The target, a C4-type zinc ribbon domain-containing protein from Lentisphaerota: MRDTVKLLLRLQELELIREEARILRRHDQQDKMTQLDDTQRSLREQVEEQWLHRFDGLRRSGIAVVHEFGGICQNCRMSISLGMLNRMRKGESEWICPNCGRFLLLSDEG

The starting design, a 91-residue minibinder: EEEEEEEASEDEEEELIELLIQMTRLLRILRSLKRQLRSADEAEKEELLLEMKELAIEMRRILERAKKYPNEDLNEIFEDIYKRFKRIMSQ

The site lay on a largely helical stretch of the target, where the hydrophobic Leu16, Ile17, Leu24 and Leu36 sat among polar residues such as Arg10, Glu13, Glu20, Lys32 and Gln35. The binder met it with its first and third helices and the loop preceding the third. All structures and outcomes here were computed, and none has been checked by experiment. Each variant was built on the running best, initially the starting design, and compared with it.

The first variant, E18K with R87E, was inferior by the score, and the starting design stayed. Binder Glu18, on the first helix, had formed a salt bridge with target Arg10, while binder Arg87, on the third, only grazed target Leu24. The variant could not be placed on the target with confidence. Lysine facing Arg10 would turn attraction into repulsion, a plausible cause, though the two charge reversals were not separated.

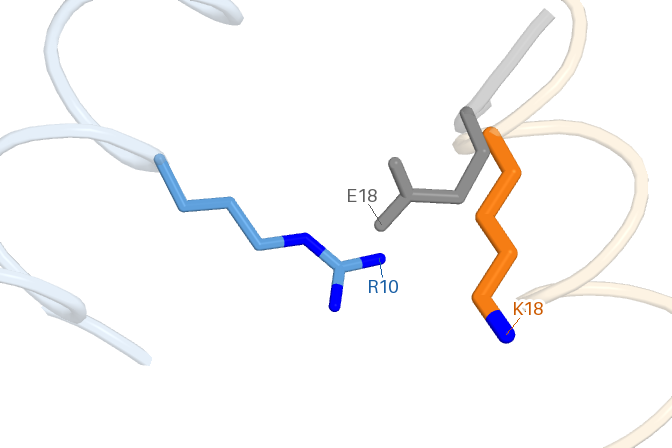
E18K beside target Arg10, with the old side chain in gray, the new one in orange and target residues in blue. Here and below, any dashes link polar atoms that lie close in one sampled model; only those that persist from model to model count as bonds in the text.

E76P brought a predicted gain and became the running best. Near the start of the binder's third helix, Glu76 had made salt bridges with target Arg25 and Lys32 and a backbone hydrogen bond to Arg25. Proline gave these up and merely brushed target Ile23, while binder Asp80 moved from target Leu24 and Arg25 to Ile23. The contacts do not explain the gain, although proline is often well tolerated in a helix's first turn and may have helped position it.

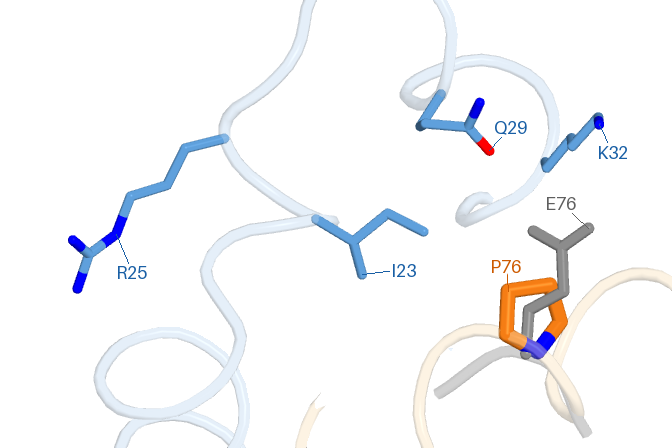
E76P with target Ile23, Arg25, Gln29 and Lys32.

With E13Y, predicted affinity was essentially unchanged, and the mutation was set aside. Glu13, on the binder's first helix, had packed against and hydrogen-bonded to target Gln35. Tyrosine kept the packing and formed hydrogen bonds to target Thr39 and the backbone of Gln35 and Leu36. Binder Ile21 and Asp80 lost packing elsewhere, which may have offset the additions.

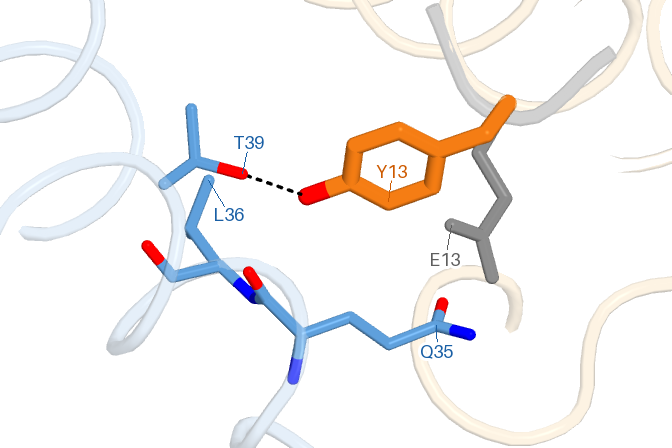
E13Y with target Gln35, Leu36 and Thr39.

L20Y with R84E underperformed badly in silico, yielded no reliable pose and was dropped. Binder Leu20, on the first helix, had rested on target Ile17. Binder Arg84, on the third, had lain against target Arg22 and hydrogen-bonded to the backbone of Glu20. Tyrosine may have been too bulky for the leucine's place, but this pair alone could not assign the blame.

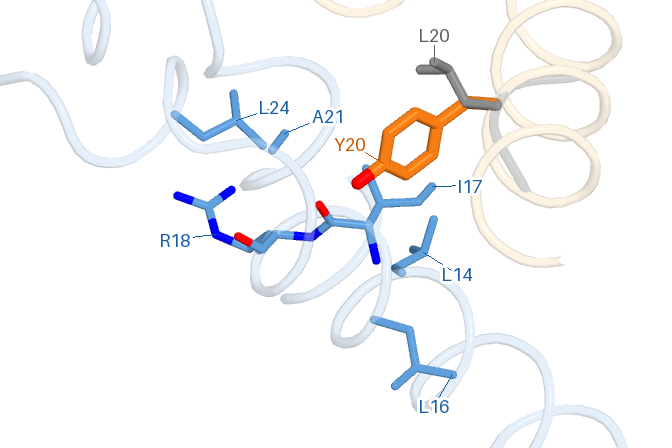
L20Y overlaid on the earlier design's pose, with target Leu14, Leu16, Ile17, Arg18, Ala21 and Leu24.

T24V with L74Y was superior by the score, and both mutations were carried forward. On the binder's first helix, Val24 packed against target Leu16, Ile17 and Glu20 just as threonine had, but with a methyl replacing the hydroxyl, a sensible match for a mostly greasy patch. On the third helix, Leu74 had hardly reached target Gln35, whereas tyrosine packed against Met33. Binder Arg28 and Ile81 also gained packing, on target Ile63 and Ala21 respectively. Either mutation, or both, could have been responsible.

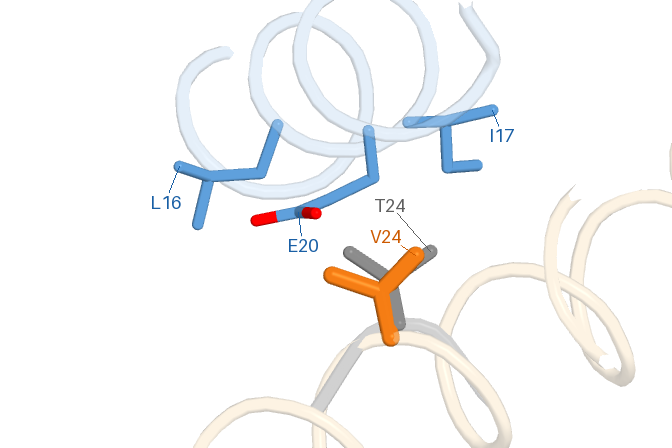
T24V with target Leu16, Ile17 and Glu20.

R84E on its own left the score about level and was not kept. Binder Arg84 had sat close to the like charge of target Arg22, and glutamate turned that into a salt bridge. However, arginine's packing and its hydrogen bond to the target backbone disappeared, so the exchange may simply have been even. This also pointed toward L20Y as the trouble in the earlier pair, though the background had since changed.

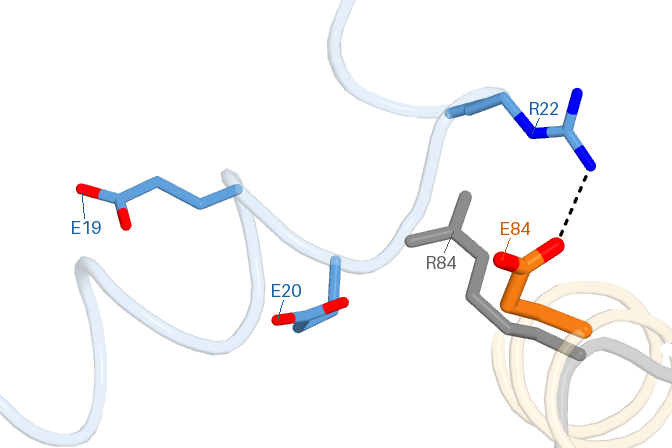
R84E with target Glu19, Glu20 and Arg22.

E18A with I77E produced a large predicted loss, with no dependable placement on the target, and was discarded. Alanine could not maintain binder Glu18's salt bridge to target Arg10. Ile77, on the binder's third helix, had nestled against target Leu24 and Met33, where a carboxylate would be expected to pay heavily for shedding water. Both mutations were plausible liabilities, and their shares remained unknown.

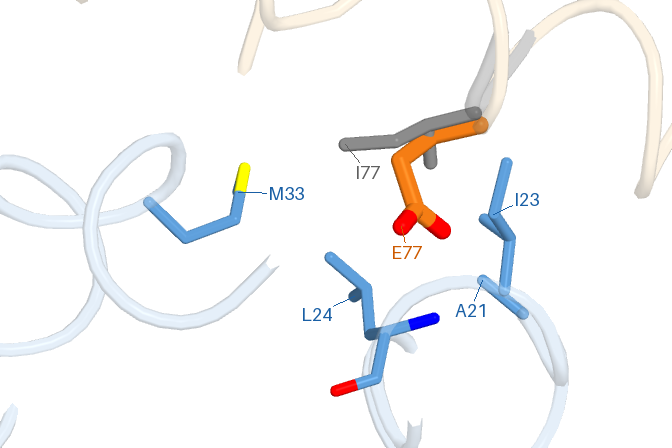
I77E overlaid on the earlier design's pose, with target Ala21, Ile23, Leu24 and Met33.

E13Y returned alongside R87F, and the pair outperformed the running best in silico and replaced it. Binder Glu13 had by then only packed against target Gln35; tyrosine added hydrogen bonds to that residue's backbone and to Thr39. Binder Arg87 had been near target Arg22, and phenylalanine removed this like-charge pairing without making any lasting contact of its own. Relief of repulsion may have helped, but since E13Y had been neutral in an older background, neither mutation could claim the gain alone.

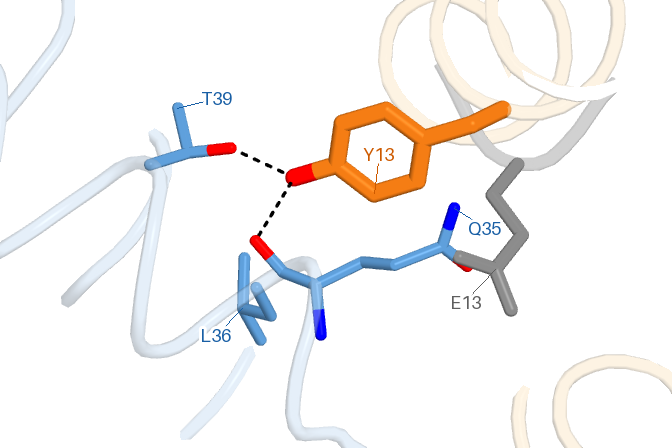
E13Y with target Gln35, Leu36 and Thr39.

Predicted affinity fell with I21T and D73E, and neither was retained. Ile21, on the binder's first helix, had packed against target Arg10 and Glu13. The smaller threonine reached only Glu13, and binder Glu18 lost its salt bridge to Arg10. In the binder's loop, Asp73 had made only glancing contact with target Lys32 and Met33, whereas glutamate packed on both and hydrogen-bonded to the backbone of Met33 and Thr34. The losses around Arg10 made I21T the likelier cause.

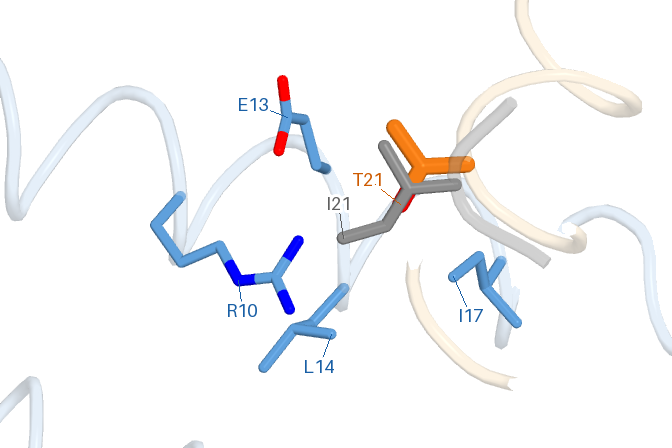
I21T with target Arg10, Glu13, Leu14 and Ile17.

I81L made no appreciable difference to the score, so isoleucine stayed. On the binder's third helix, Ile81 had packed against target Ala21. Leucine touched both Ala21 and Glu20, while binder Leu27 lost its contact with Glu20. The position apparently accepted either shape of aliphatic side chain.

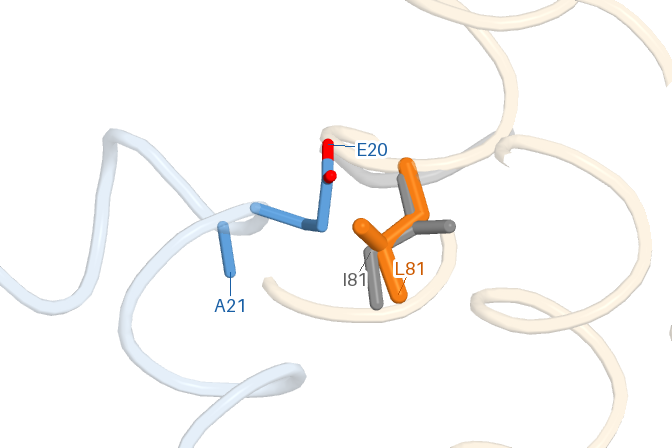
I81L with target Glu20 and Ala21.

R84H underperformed in silico and was rejected. Binder Arg84 had packed on target Arg22 despite the positive charges of that residue and Arg25; histidine packed on target Leu24 instead. Binder Ile77 lost its own contact with Leu24, and binder Asp80 lost hydrogen bonds to the backbone of target Arg22 and Ile23. Disturbing these neighbours seemed to cost more than easing the repulsion returned.

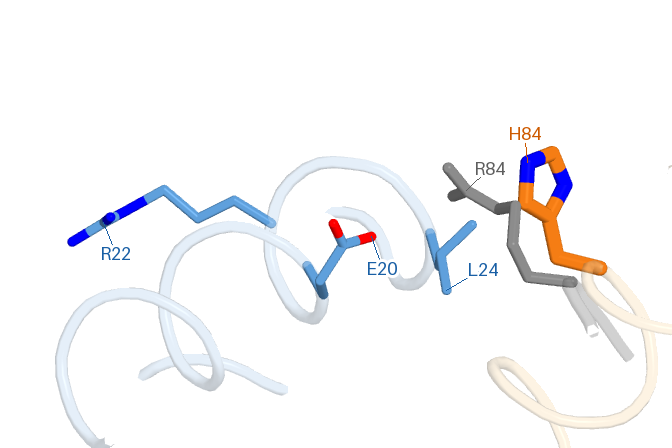
R84H with target Glu20, Arg22 and Leu24.

D73K with R84E was far inferior by the score, and the running best stood. The binder shifted on the target. Its Lys73 skimmed target Gln29 and Lys32, bringing a positive charge near another where aspartate had been. Its Glu84 settled on target Leu24 rather than bridging to Arg22, and binder Leu27, Ile77 and Asp80 all lost contacts. Because R84E alone had been neutral earlier, the lysine, the combination or the changed background could have been at fault.

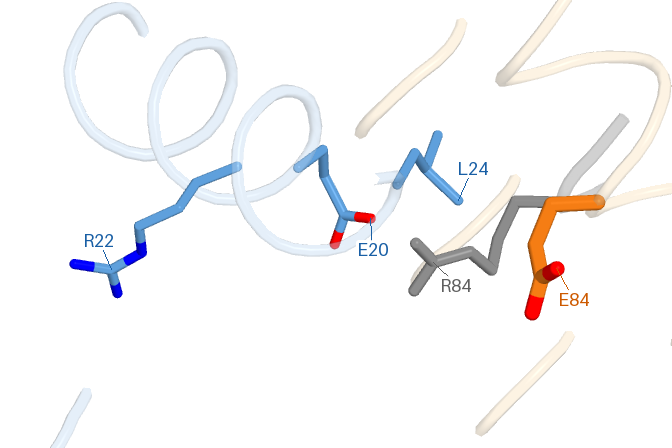
R84E with target Glu20, Arg22 and Leu24.

R25Y with D73T performed on a par with the running best in silico and was not adopted. On the binder's first helix, Arg25 had formed a salt bridge with target Glu13, which tyrosine replaced with a hydrogen bond and packing. Binder Thr73 packed on target Lys32 more fully than aspartate had. These looked like exchanges of comparable value, although opposing effects could have cancelled.

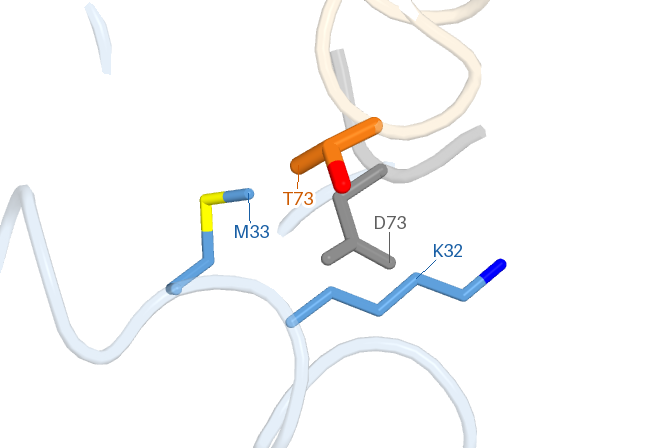
D73T with target Lys32 and Met33.

I21Q caused predicted affinity to fall sharply, left no trustworthy pose and was abandoned. Binder Ile21 had lain against target Arg10 and Glu13, whose side chains offer nonpolar stems despite their charged tips. Glutamine put a flexible, polar group in that space. Together with the I21T variant, this single mutation suggested that the position needed hydrophobic bulk.

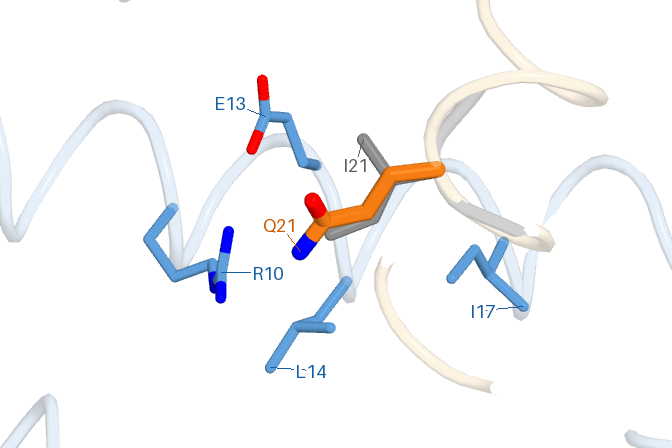
I21Q overlaid on the earlier design's pose, with target Arg10, Glu13, Leu14 and Ile17.

Y13F with D73E gave neither a predicted gain nor a loss, and the running best was unchanged. Binder Phe13 lacked tyrosine's hydrogen bonds to target Gln35 and Thr39 but packed against Gln35 and Leu36. Binder Glu73 again improved on aspartate's slight contact, packing on target Lys32 and Met33 and bonding to the Met33 backbone. The hydroxyl at position 13 thus appeared dispensable, unless D73E made up for it.

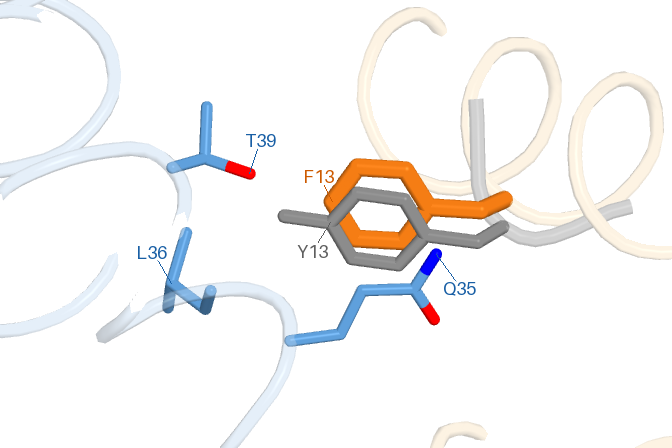
Y13F with target Gln35, Leu36 and Thr39.

Predicted affinity rose with E10P and D73V, which together formed the new running best. Neither glutamate nor proline at binder position 10 held a persistent contact with the target. Binder Val73 packed on target Lys32, which aspartate had scarcely met, and binder Ala8 gained a backbone hydrogen bond to target Gln35. Proline may have steadied the segment around Ala8. Threonine and glutamate at 73 had also packed on Lys32 in variants that did not improve, so that contact alone was an unconvincing explanation.

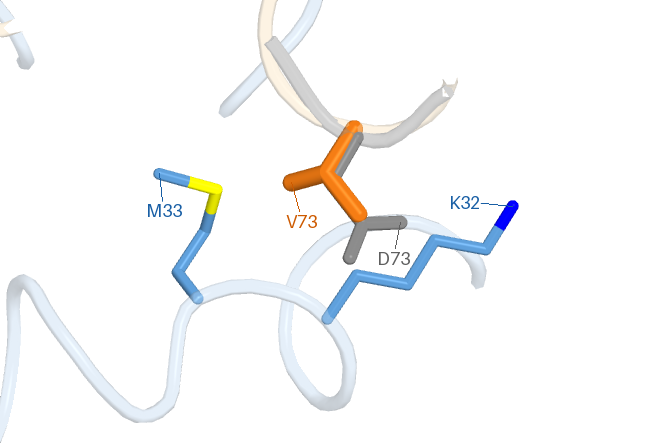
D73V with target Lys32 and Met33.

Y13A resulted in a predicted loss, so tyrosine remained. Binder Tyr13 had packed on target Gln35 and Leu36 and hydrogen-bonded to Thr39 and the Gln35 backbone. Alanine kept only the Gln35 packing, and binder Ala8 and Tyr74 lost their hydrogen bonds to Gln35 too. Since phenylalanine had been tolerated and glutamate had once matched tyrosine, a side chain of some size seemed to matter more than the hydroxyl.

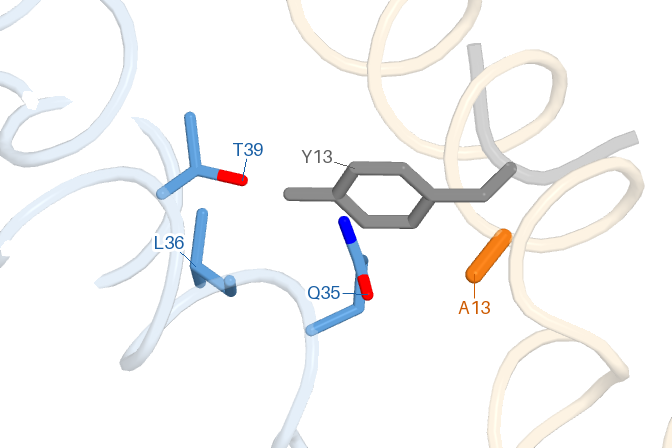
Y13A with target Gln35, Leu36 and Thr39.

The best design overall was the variant that added E10P and D73V. It carried E10P, E13Y, T24V, D73V, L74Y, E76P and R87F, was far superior to the start by the score, and had a confidently predicted interface.

Its sequence: EEEEEEEASPDEYEELIELLIQMVRLLRILRSLKRQLRSADEAEKEELLLEMKELAIEMRRILERAKKYPNEVYNPIFEDIYKRFKFIMSQ

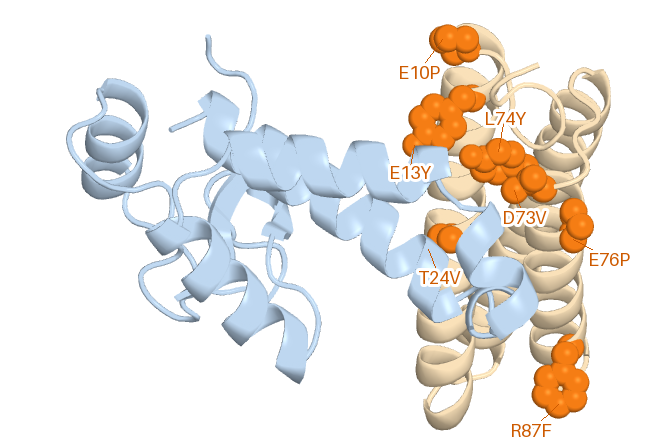
The whole final complex, with the target in pale blue, the binder in pale orange and side chains that differ from the start as orange spheres.

For this target, the predictions favored a hydrophobic centre spread over two helices. On the first, binder Leu20 and Val24 covered target Ile17, with Val24 also reaching Leu16, and Ile21 lay against target Arg10 and Glu13. On the third, binder Ile77 met target Leu24 and Met33, Tyr74 met Met33, and isoleucine or leucine at 81 met Ala21. A large side chain at binder position 13, tyrosine or probably phenylalanine, suited target Gln35 and Leu36.

Around this centre, the best model paired binder Glu18 with target Arg10, binder Arg25 with target Glu13, and binder Arg28 and Arg31 with target Glu20, although the last two were never varied. Binder Asp80, also unvaried, held the target backbone at Arg22 and Ile23. The predictions supported proline at binder position 76 directly, and Pro10, Val24, Val73, Tyr74 and Phe87 only as members of pairs.

They argued most clearly against glutamine at binder position 21, alanine at 13 and histidine at 84. On the weaker evidence of paired mutations, they also disfavored threonine at 21, tyrosine at 20, glutamate at 77, lysine at 73 and giving up the negative charge at 18. An added salt bridge or hydrogen bond did not by itself ensure a predicted gain, and was best judged by what happened to the contacts around it.